The target is a PqqD family protein of the HPr-rel-A system, from Actinomycetes. Its site spans a stretch of strand and the neighbouring helices, and the binder is a nanobody.

Target sequence: MTLRLHAEVCTADTDYGTVLLDQRTGAFWQLNPTAALAVRRLLDGDTAEQAATAMATAFDVGPDDALTDVLELVDQLRAAGLVSP

Starting nanobody: EVQLVESGGGLVQPGGSLRLSCAASGFSFEHRTMYWVRQAPGKGLEWVSEISSGSGTTKYPQSVRGRFTISRDNAKNTLYLQMNSLRPEDTAVYYCAKENPFLQNPDDPWSRIVRGQGTLVTVSS

In silico complex, binder last:
């Protein structure tokens, strides 16, 4: 499934990492470096497995843990209302 | 899906003991810092205990130090809170919580954790 940000959520890359701004509420959300990589890959069309592979390669994370982390991240983005259904 | 299911709450007399349990699923339990958080009637949330993922280093606020003990069983994906010498001011809903390492809302300090439904502990004569 292709990950898409909610239409009123925008991204910014900063020196401190990627930020998601929810224009509906004015809230902003900071992503840690592993989450930022995974989100970028998913938004570019990667599957969860492909994003996890990129995460495991770039960070010292085991492959099964990386996939679990990607799936958890997607759940968190949905819970915060930051992605479209 | 992340699930945190607390149990072990109930009614207990002052000076008594309770042991809370939390069954965790849907995430890499052994690689997450875990917490207990409570909310007393009419009050905000309060951190009660913390246990790190690695060495199992524990931290407690002064209000519970010496009386409460957090522990974890990584093989069973279970978090525990042993509460001794309970006082009426310990009455609260107790939540199992895990760190949220991926995204934070700086205007909401509780966005740093994911918590369960809670279990009620009542300390009363």
């Amino acid at each position: 499934m292709t990950l898409r940000l909610h239409a009123e959520v925008c991204t910014a890359d900063t020196d401190y990492g990627t930020v998601l701004l929810d224009q509906r509420t004015g809230a902003f959300w900071q992503l840690n470096p592993t989450a930022a990589l995974a989100v970028r890959r998913l938004l570019d069309g990667d599957t969860a497995e492909q994003a996890a592979t990129a995460m495991a390669t770039a960070f010292d994370v085991g492959p099964d843990d990386a996939l679990t982390d990607v799936l958890e991240l997607v759940d968190q983005l949905r819970a915060a209302g930051l992605v479209s259904p | 899906e992340v699930q945190l299911v607390e149990s072990g709450g109930g009614l207990v007399q002052p000076g008594g003991s309770l042991r809370l349990s939390c069954a965790a699923s849907g995430f890499s339990f052994e690689h997450r810092t875990m917490y207990w958080v409570r909310q007393a009637p009419g009050k905000g949330l309060e951190w009660v205990s913390e246990i790190s993922s690695g060495s199992g280093t524990t931290k407690y606020p002064q209000s519970v130090r010496g009386r409460f003990t957090i522990s974890r069983d990584n093989a069973k994906n279970t978090l525990y809170l042993q509460m001794n010498s309970l006082r009426p001011e310990d009455t609260a809903v107790y939540y199992c919580a895990k760190e949220n390492p991926f995204l934070q809302n700086p205007d909401d300090p509780w966005s740093r954790i994911v918590r369960g439904q809670g279990t009620l502990v009542t300390v009363s004569s």

All structures and binding effects described here are computed, and none is measured. Residues are numbered sequentially along each chain, without an antibody numbering scheme. Each variant makes a substitution in the working design, the best nanobody so far, and is compared with it.

## Variant 1: R32H

Can histidine stand in for Arg32 in the binder's CDR1 loop?

Result: Predicted binding is much weaker with R32H. Arg32 forms salt bridges with Asp69 and Glu72 on a target helix, whereas the histidine variant cannot be placed reliably on the target. Histidine is shorter and mostly uncharged, so it probably cannot satisfy this acidic pair.

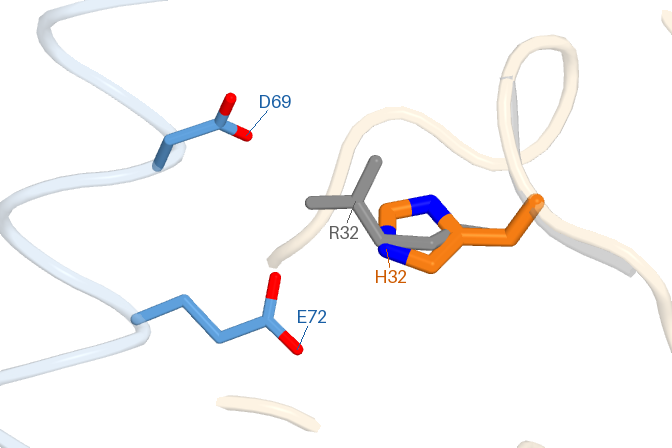
R32H laid onto the earlier design's pose, with the old side chain gray, the new one orange, and target Asp69 and Glu72 blue. In every panel, a dashed line is a polar contact in that particular model; only those that persist from model to model count as bonds in the text.

## Variant 2: R32Y

What does the longer tyrosine do at the same position?

Result: R32Y is predicted to bind worse. No dependable pose emerges to show what replaces the salt bridges. Tyrosine can donate a hydrogen bond but has no positive charge, a likely handicap beside the target's acids. Arg32 stays.

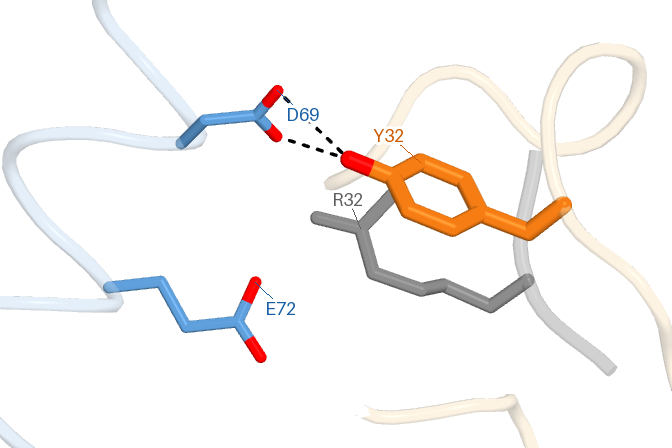
R32Y beside target Asp69 and Glu72.

## Variant 3: Q104Y

What happens when Gln104, in the binder's CDR3 loop, becomes tyrosine?

Result: Predicted binding is much stronger, and Q104Y enters the working design. Glutamine holds target Gln30 through a hydrogen bond between backbones. Tyrosine keeps this, adds another hydrogen bond to Gln30 and rests against it, so the broad ring plausibly reinforces the pairing with the target's strand.

Other contacts shift too. Binder Val2 gains a backbone hydrogen bond to target Asp75, and binder Phe27 meets target Glu72. Meanwhile, binder Asn100 loses its hydrogen bond to target Gln76, and binder Leu103 leaves target Gln76 and Leu77.

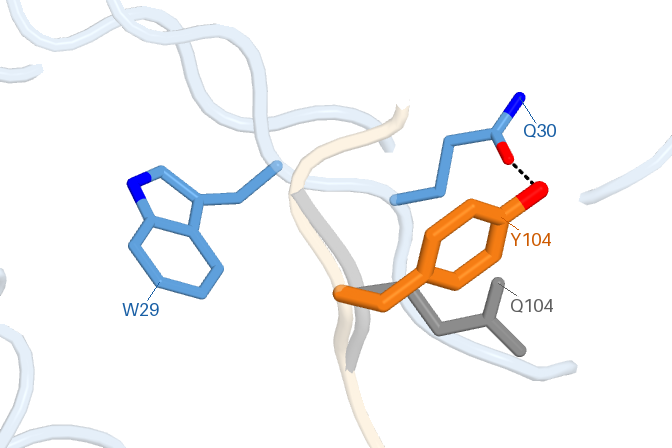
Q104Y with target Trp29 and Gln30.

## Variant 4: K98A

How does the binder respond when Lys98, at the base of CDR3, is trimmed to alanine?

Result: K98A is predicted to be severely damaging. Lysine makes a salt bridge with target Glu72, while alanine has no stable contact. The new contacts of binder Val2 and Phe27 also disappear. Binder Asn100 and Leu103 return to target Gln76, but that apparently cannot make up for these losses.

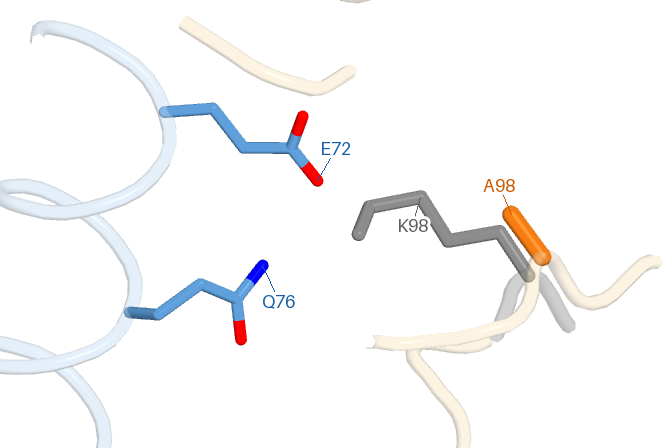
K98A with target Glu72 and Gln76.

## Variant 5: L103F

Leucine and phenylalanine are both hydrophobic, so does it matter which occupies CDR3 position 103?

Result: L103F is predicted to bind better and is carried forward. In the working design, Leu103 touches only target Trp29. Phenylalanine reaches Trp29 and Leu31 on the target's strand as well as Leu73, Gln76, Leu77 and Ala80 on its helix. The larger ring seems to fill the mostly nonpolar hollow between them more completely.

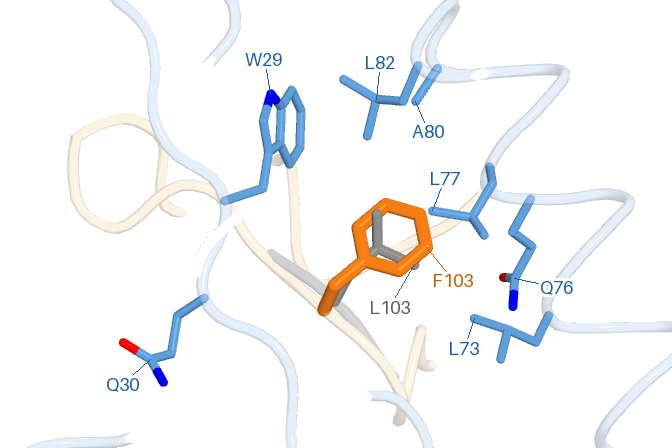
L103F among target Trp29, Leu73, Gln76, Leu77 and Ala80.

## Variant 6: F102V

Next door in CDR3, what follows from exchanging Phe102 for valine?

Result: F102V makes predicted binding far weaker. Phe102 pairs its backbone with target Asn32 and lies against target Ala35, Asp69, Glu72 and Leu73. With valine, the placement of the binder becomes uncertain. Its short, branched side chain presumably cannot span the surface that the ring covers.

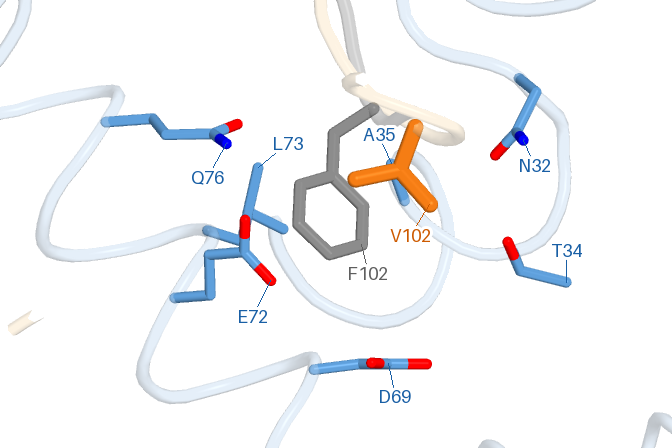
F102V with target Asn32, Ala35, Asp69, Glu72 and Leu73.

## Variant 7: F103K

How does a long, flexible lysine fare in place of the binder's Phe103?

Result: F103K is predicted to bind much worse. The ring's contacts between strand and helix give way to a complex too uncertain to interpret. A likely reason is the cost of burying a charge among the target's leucines and tryptophan.

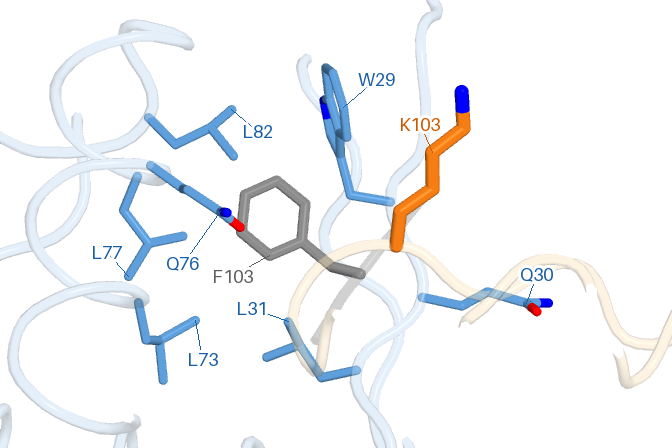
F103K among target Trp29, Leu31, Leu73 and Leu77.

## Variant 8: H31K

What does lysine do in CDR1, replacing His31?

Result: H31K is predicted to be tolerated, with binding about unchanged, and is not adopted. Histidine only grazes target Asp65, whereas lysine lies against it and forms a salt bridge. An added ion pair need not help, perhaps because both charges must give up some contact with water.

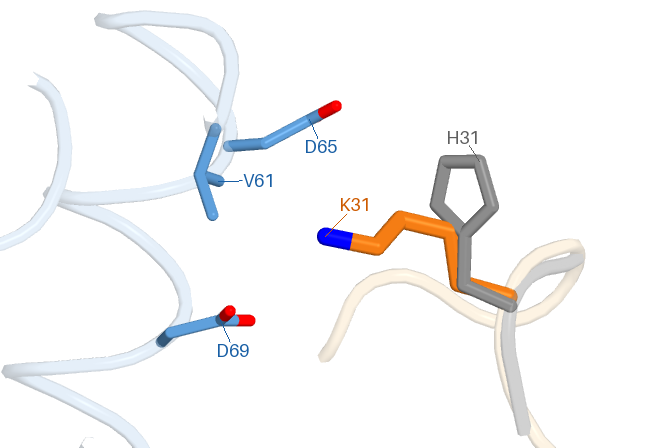
H31K near target Val61, Asp65 and Asp69.

## Variant 9: F103H

Histidine is also aromatic, so how does it compare with the binder's Phe103?

Result: Predicted binding is far weaker for F103H. Phenylalanine nestles between target Trp29 and the helix, but the variant has no trustworthy pose. Histidine's ring is probably too small and polar for this hollow.

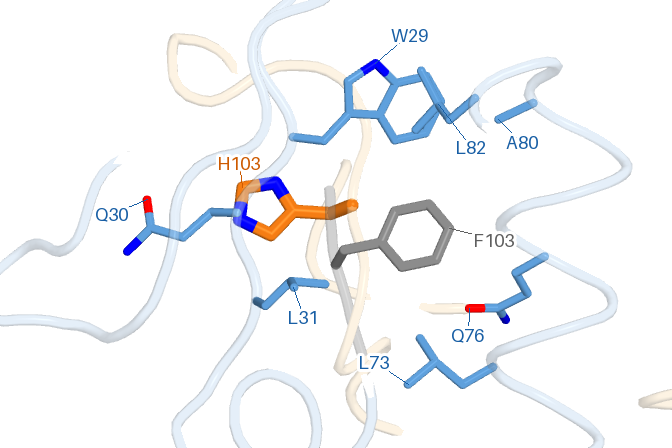
F103H with target Trp29, Leu31, Leu73, Gln76 and Ala80.

## Variant 10: H31R

Back at the binder's His31, what does arginine bring?

Result: H31R is predicted to be advantageous and joins the working design. Where histidine scarcely reaches target Asp65, arginine rests against it and forms salt bridges with both Asp65 and target Asp69. Lysine carries the same charge but bridges only to Asp65, which suggests that the benefit comes from the broad guanidinium group engaging both acids, about a helical turn apart.

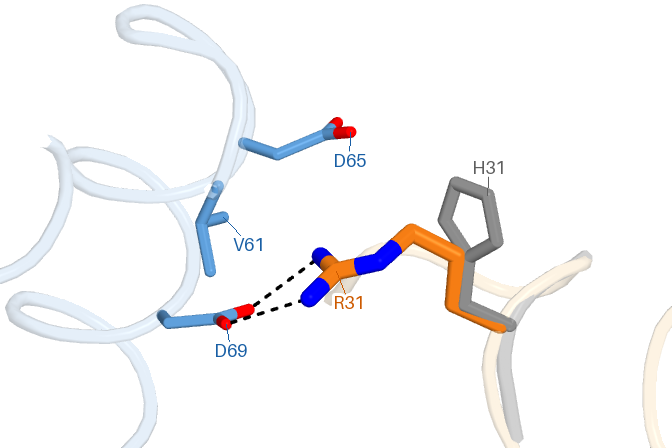
H31R near target Val61, Asp65 and Asp69.

## Variant 11: F27D

What if Phe27 in CDR1 becomes aspartate?

Result: F27D is predicted to bind worse. Phenylalanine leans on target Glu72, while aspartate only brushes target Thr68. Binder Ser28 gains a hydrogen bond to Glu72, but binder Val2 loses its bond to target Asp75. Both the missing ring and a new negative charge near an acidic helix may contribute.

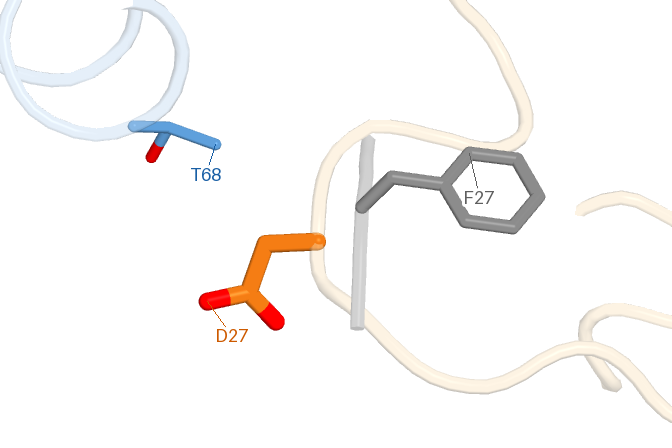
F27D near target Thr68, with the old binder laid onto the new pose.

## Variant 12: S111T

Does an extra methyl group matter at Ser111, later in CDR3?

Result: S111T leaves predicted binding essentially the same, so serine stays. Both residues touch target Trp29, and the added methyl finds no new partner.

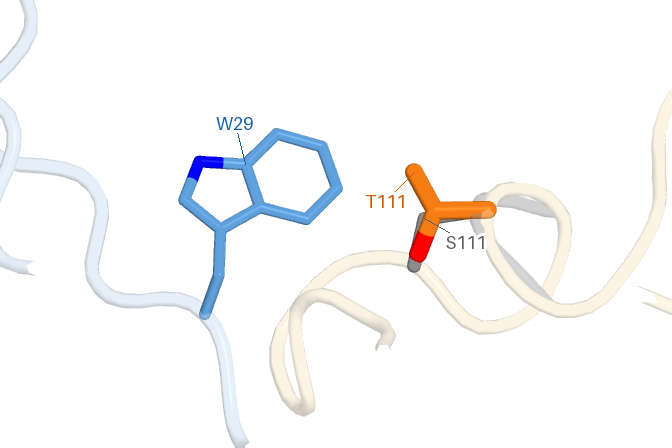
S111T beside target Trp29.

## Variant 13: R32Y

With Arg31 now beside it, how does the binder's position 32 take to tyrosine?

Result: Here R32Y is predicted to be severely damaging. Arginine's salt bridges with target Asp69 and Glu72 dwindle to glancing contacts, and binder Val2 and Phe27 lose their hold on the helix. Although Arg31 also reaches Asp69, it appears unable to cover for its neighbour.

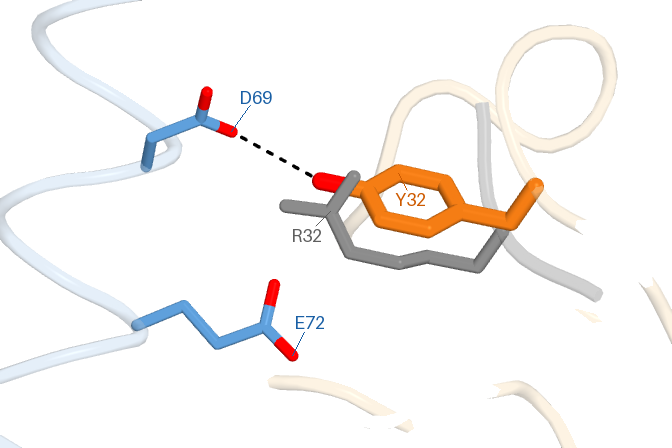
R32Y with target Asp69 and Glu72.

## Variant 14: P101L

What is the effect of leucine in place of Pro101 in CDR3?

Result: Predicted binding is much weaker with P101L. Both residues make the same backbone hydrogen bond to target Asn32, so the contacts do not explain the loss. Proline restricts the backbone and may hold the loop in a shape that presents the aromatic residues that follow.

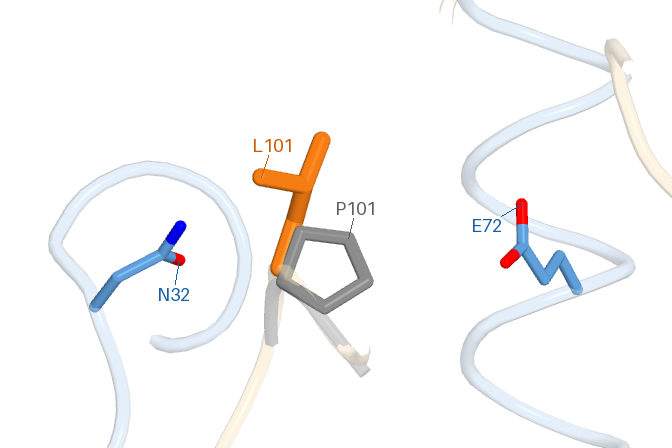
P101L with target Asn32 and Glu72.

## Variant 15: Y104W

How does the larger tryptophan compare with the binder's Tyr104?

Result: Y104W is predicted to bind about equally well, and tyrosine is retained. Tryptophan preserves the backbone pairing and packing with target Gln30 and also touches target Asn32, while binder Val2 meets target Gln76. These extra contacts bring no clear predicted gain.

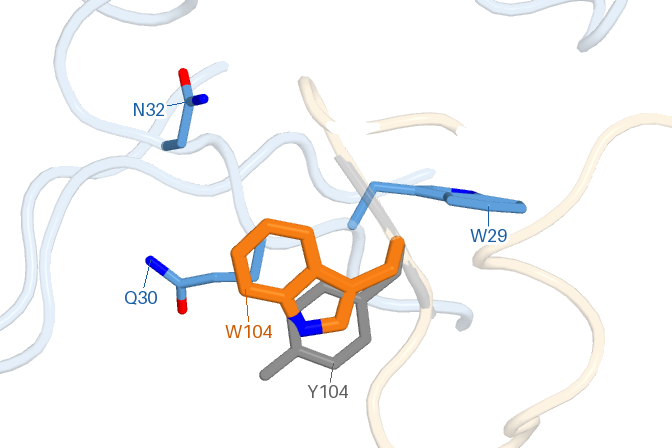
Y104W with target Trp29, Gln30 and Asn32.

## Variant 16: Y104F

And what if the binder's Tyr104 loses its hydroxyl?

Result: Y104F is predicted to be tolerated, with no real change, and is not carried forward. Both rings lie against target Gln30 and keep the backbone pairing. Tyrosine's additional hydrogen bond is already absent from the model of the current working design. The earlier gain over glutamine therefore probably owes more to the ring than to the hydroxyl.

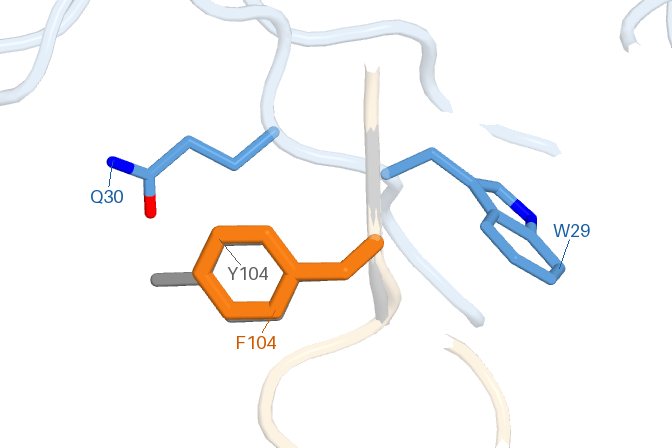
Y104F with target Trp29 and Gln30.

## Variant 17: F103N

What does asparagine do in place of the binder's Phe103?

Result: F103N is predicted to bind far worse. Phenylalanine fills its hollow, now also touching target Leu82, whereas the variant cannot be positioned with confidence. As with lysine and histidine, a polar side chain seems a poor match for this nonpolar lining.

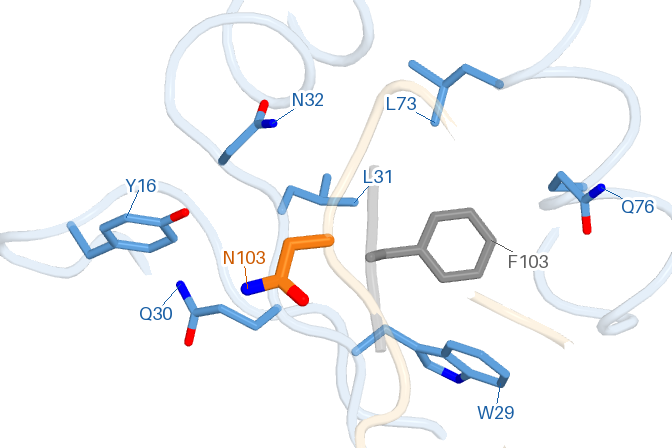
F103N among target Trp29, Leu31, Leu73 and Gln76.

## Variant 18: F102V

Does valine at binder position 102 behave differently now that Arg31 is present?

Result: F102V again gives much weaker predicted binding. Phenylalanine sits against the target's helices, and the valine variant once more lacks a reliable pose. The added salt bridges in CDR1 apparently cannot replace that packing.

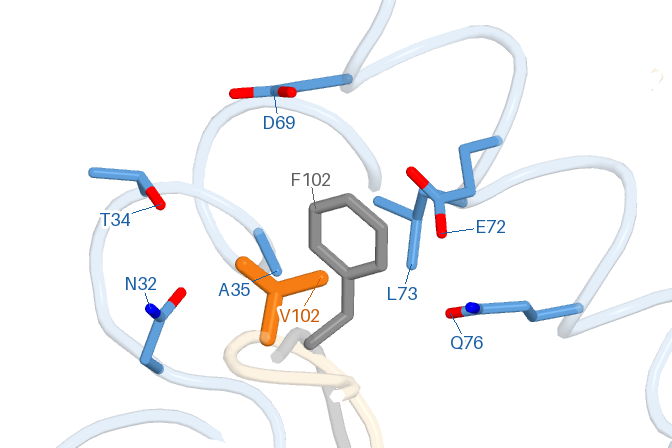
F102V beside target Asn32, Ala35, Asp69, Glu72 and Leu73.

## Variant 19: P106I

What happens when Pro106, another CDR3 proline, becomes isoleucine?

Result: P106I is predicted to be neutral, so proline remains. Proline touches target Phe28. Isoleucine keeps that contact, reaches target Gln30 and, having the amide hydrogen that proline lacks, can pair its backbone with Phe28, as it does in the model. Greater loop flexibility may offset these additions.

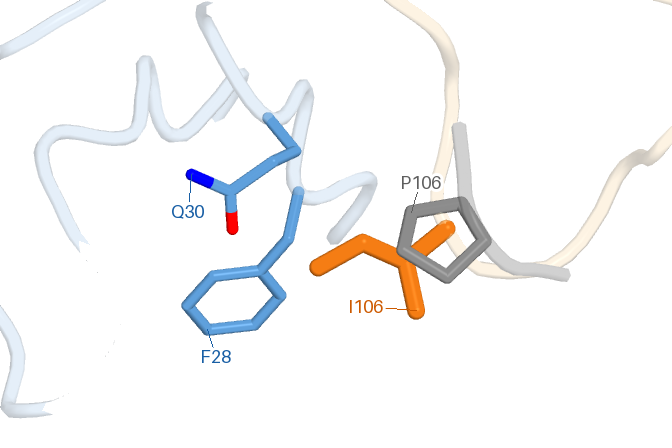
P106I with target Phe28 and Gln30.

## What this target wants

The best design overall is H31R+L103F+Q104Y. It is predicted to bind much better than the starting nanobody, and its interface is modelled with confidence.

Final sequence: EVQLVESGGGLVQPGGSLRLSCAASGFSFERRTMYWVRQAPGKGLEWVSEISSGSGTTKYPQSVRGRFTISRDNAKNTLYLQMNSLRPEDTAVYYCAKENPFFYNPDDPWSRIVRGQGTLVTVSS

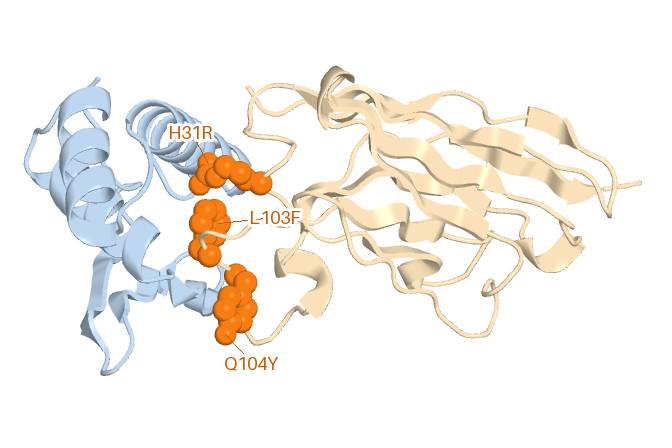
The whole final complex, with the target pale blue, the binder pale orange and the side chains that differ from the start as orange spheres.

The predictions favor an aromatic core in CDR3. Binder Phe102 covers the helical surface around target Ala35 and Leu73, and binder Phe103 fills the hollow between strand and helix better than leucine does. Binder position 104 pairs its backbone with target Gln30 and accepts tyrosine, phenylalanine or tryptophan about equally. Proline is preferred to leucine at binder position 101, while positions 106 and 111 tolerate the substitutions tried.

They also favor positive charge facing the target's acidic helix. Binder Arg31 bridges to target Asp65 and Asp69, binder Arg32 to target Asp69 and Glu72, and binder Lys98 to target Glu72, against which the binder's Phe27 also rests.

For strong predicted binding, the things to avoid in the binder are polar or charged residues at 103, a small side chain such as valine at 102, loss of the positive charge at 32 or 98, and aspartate in place of the ring at 27.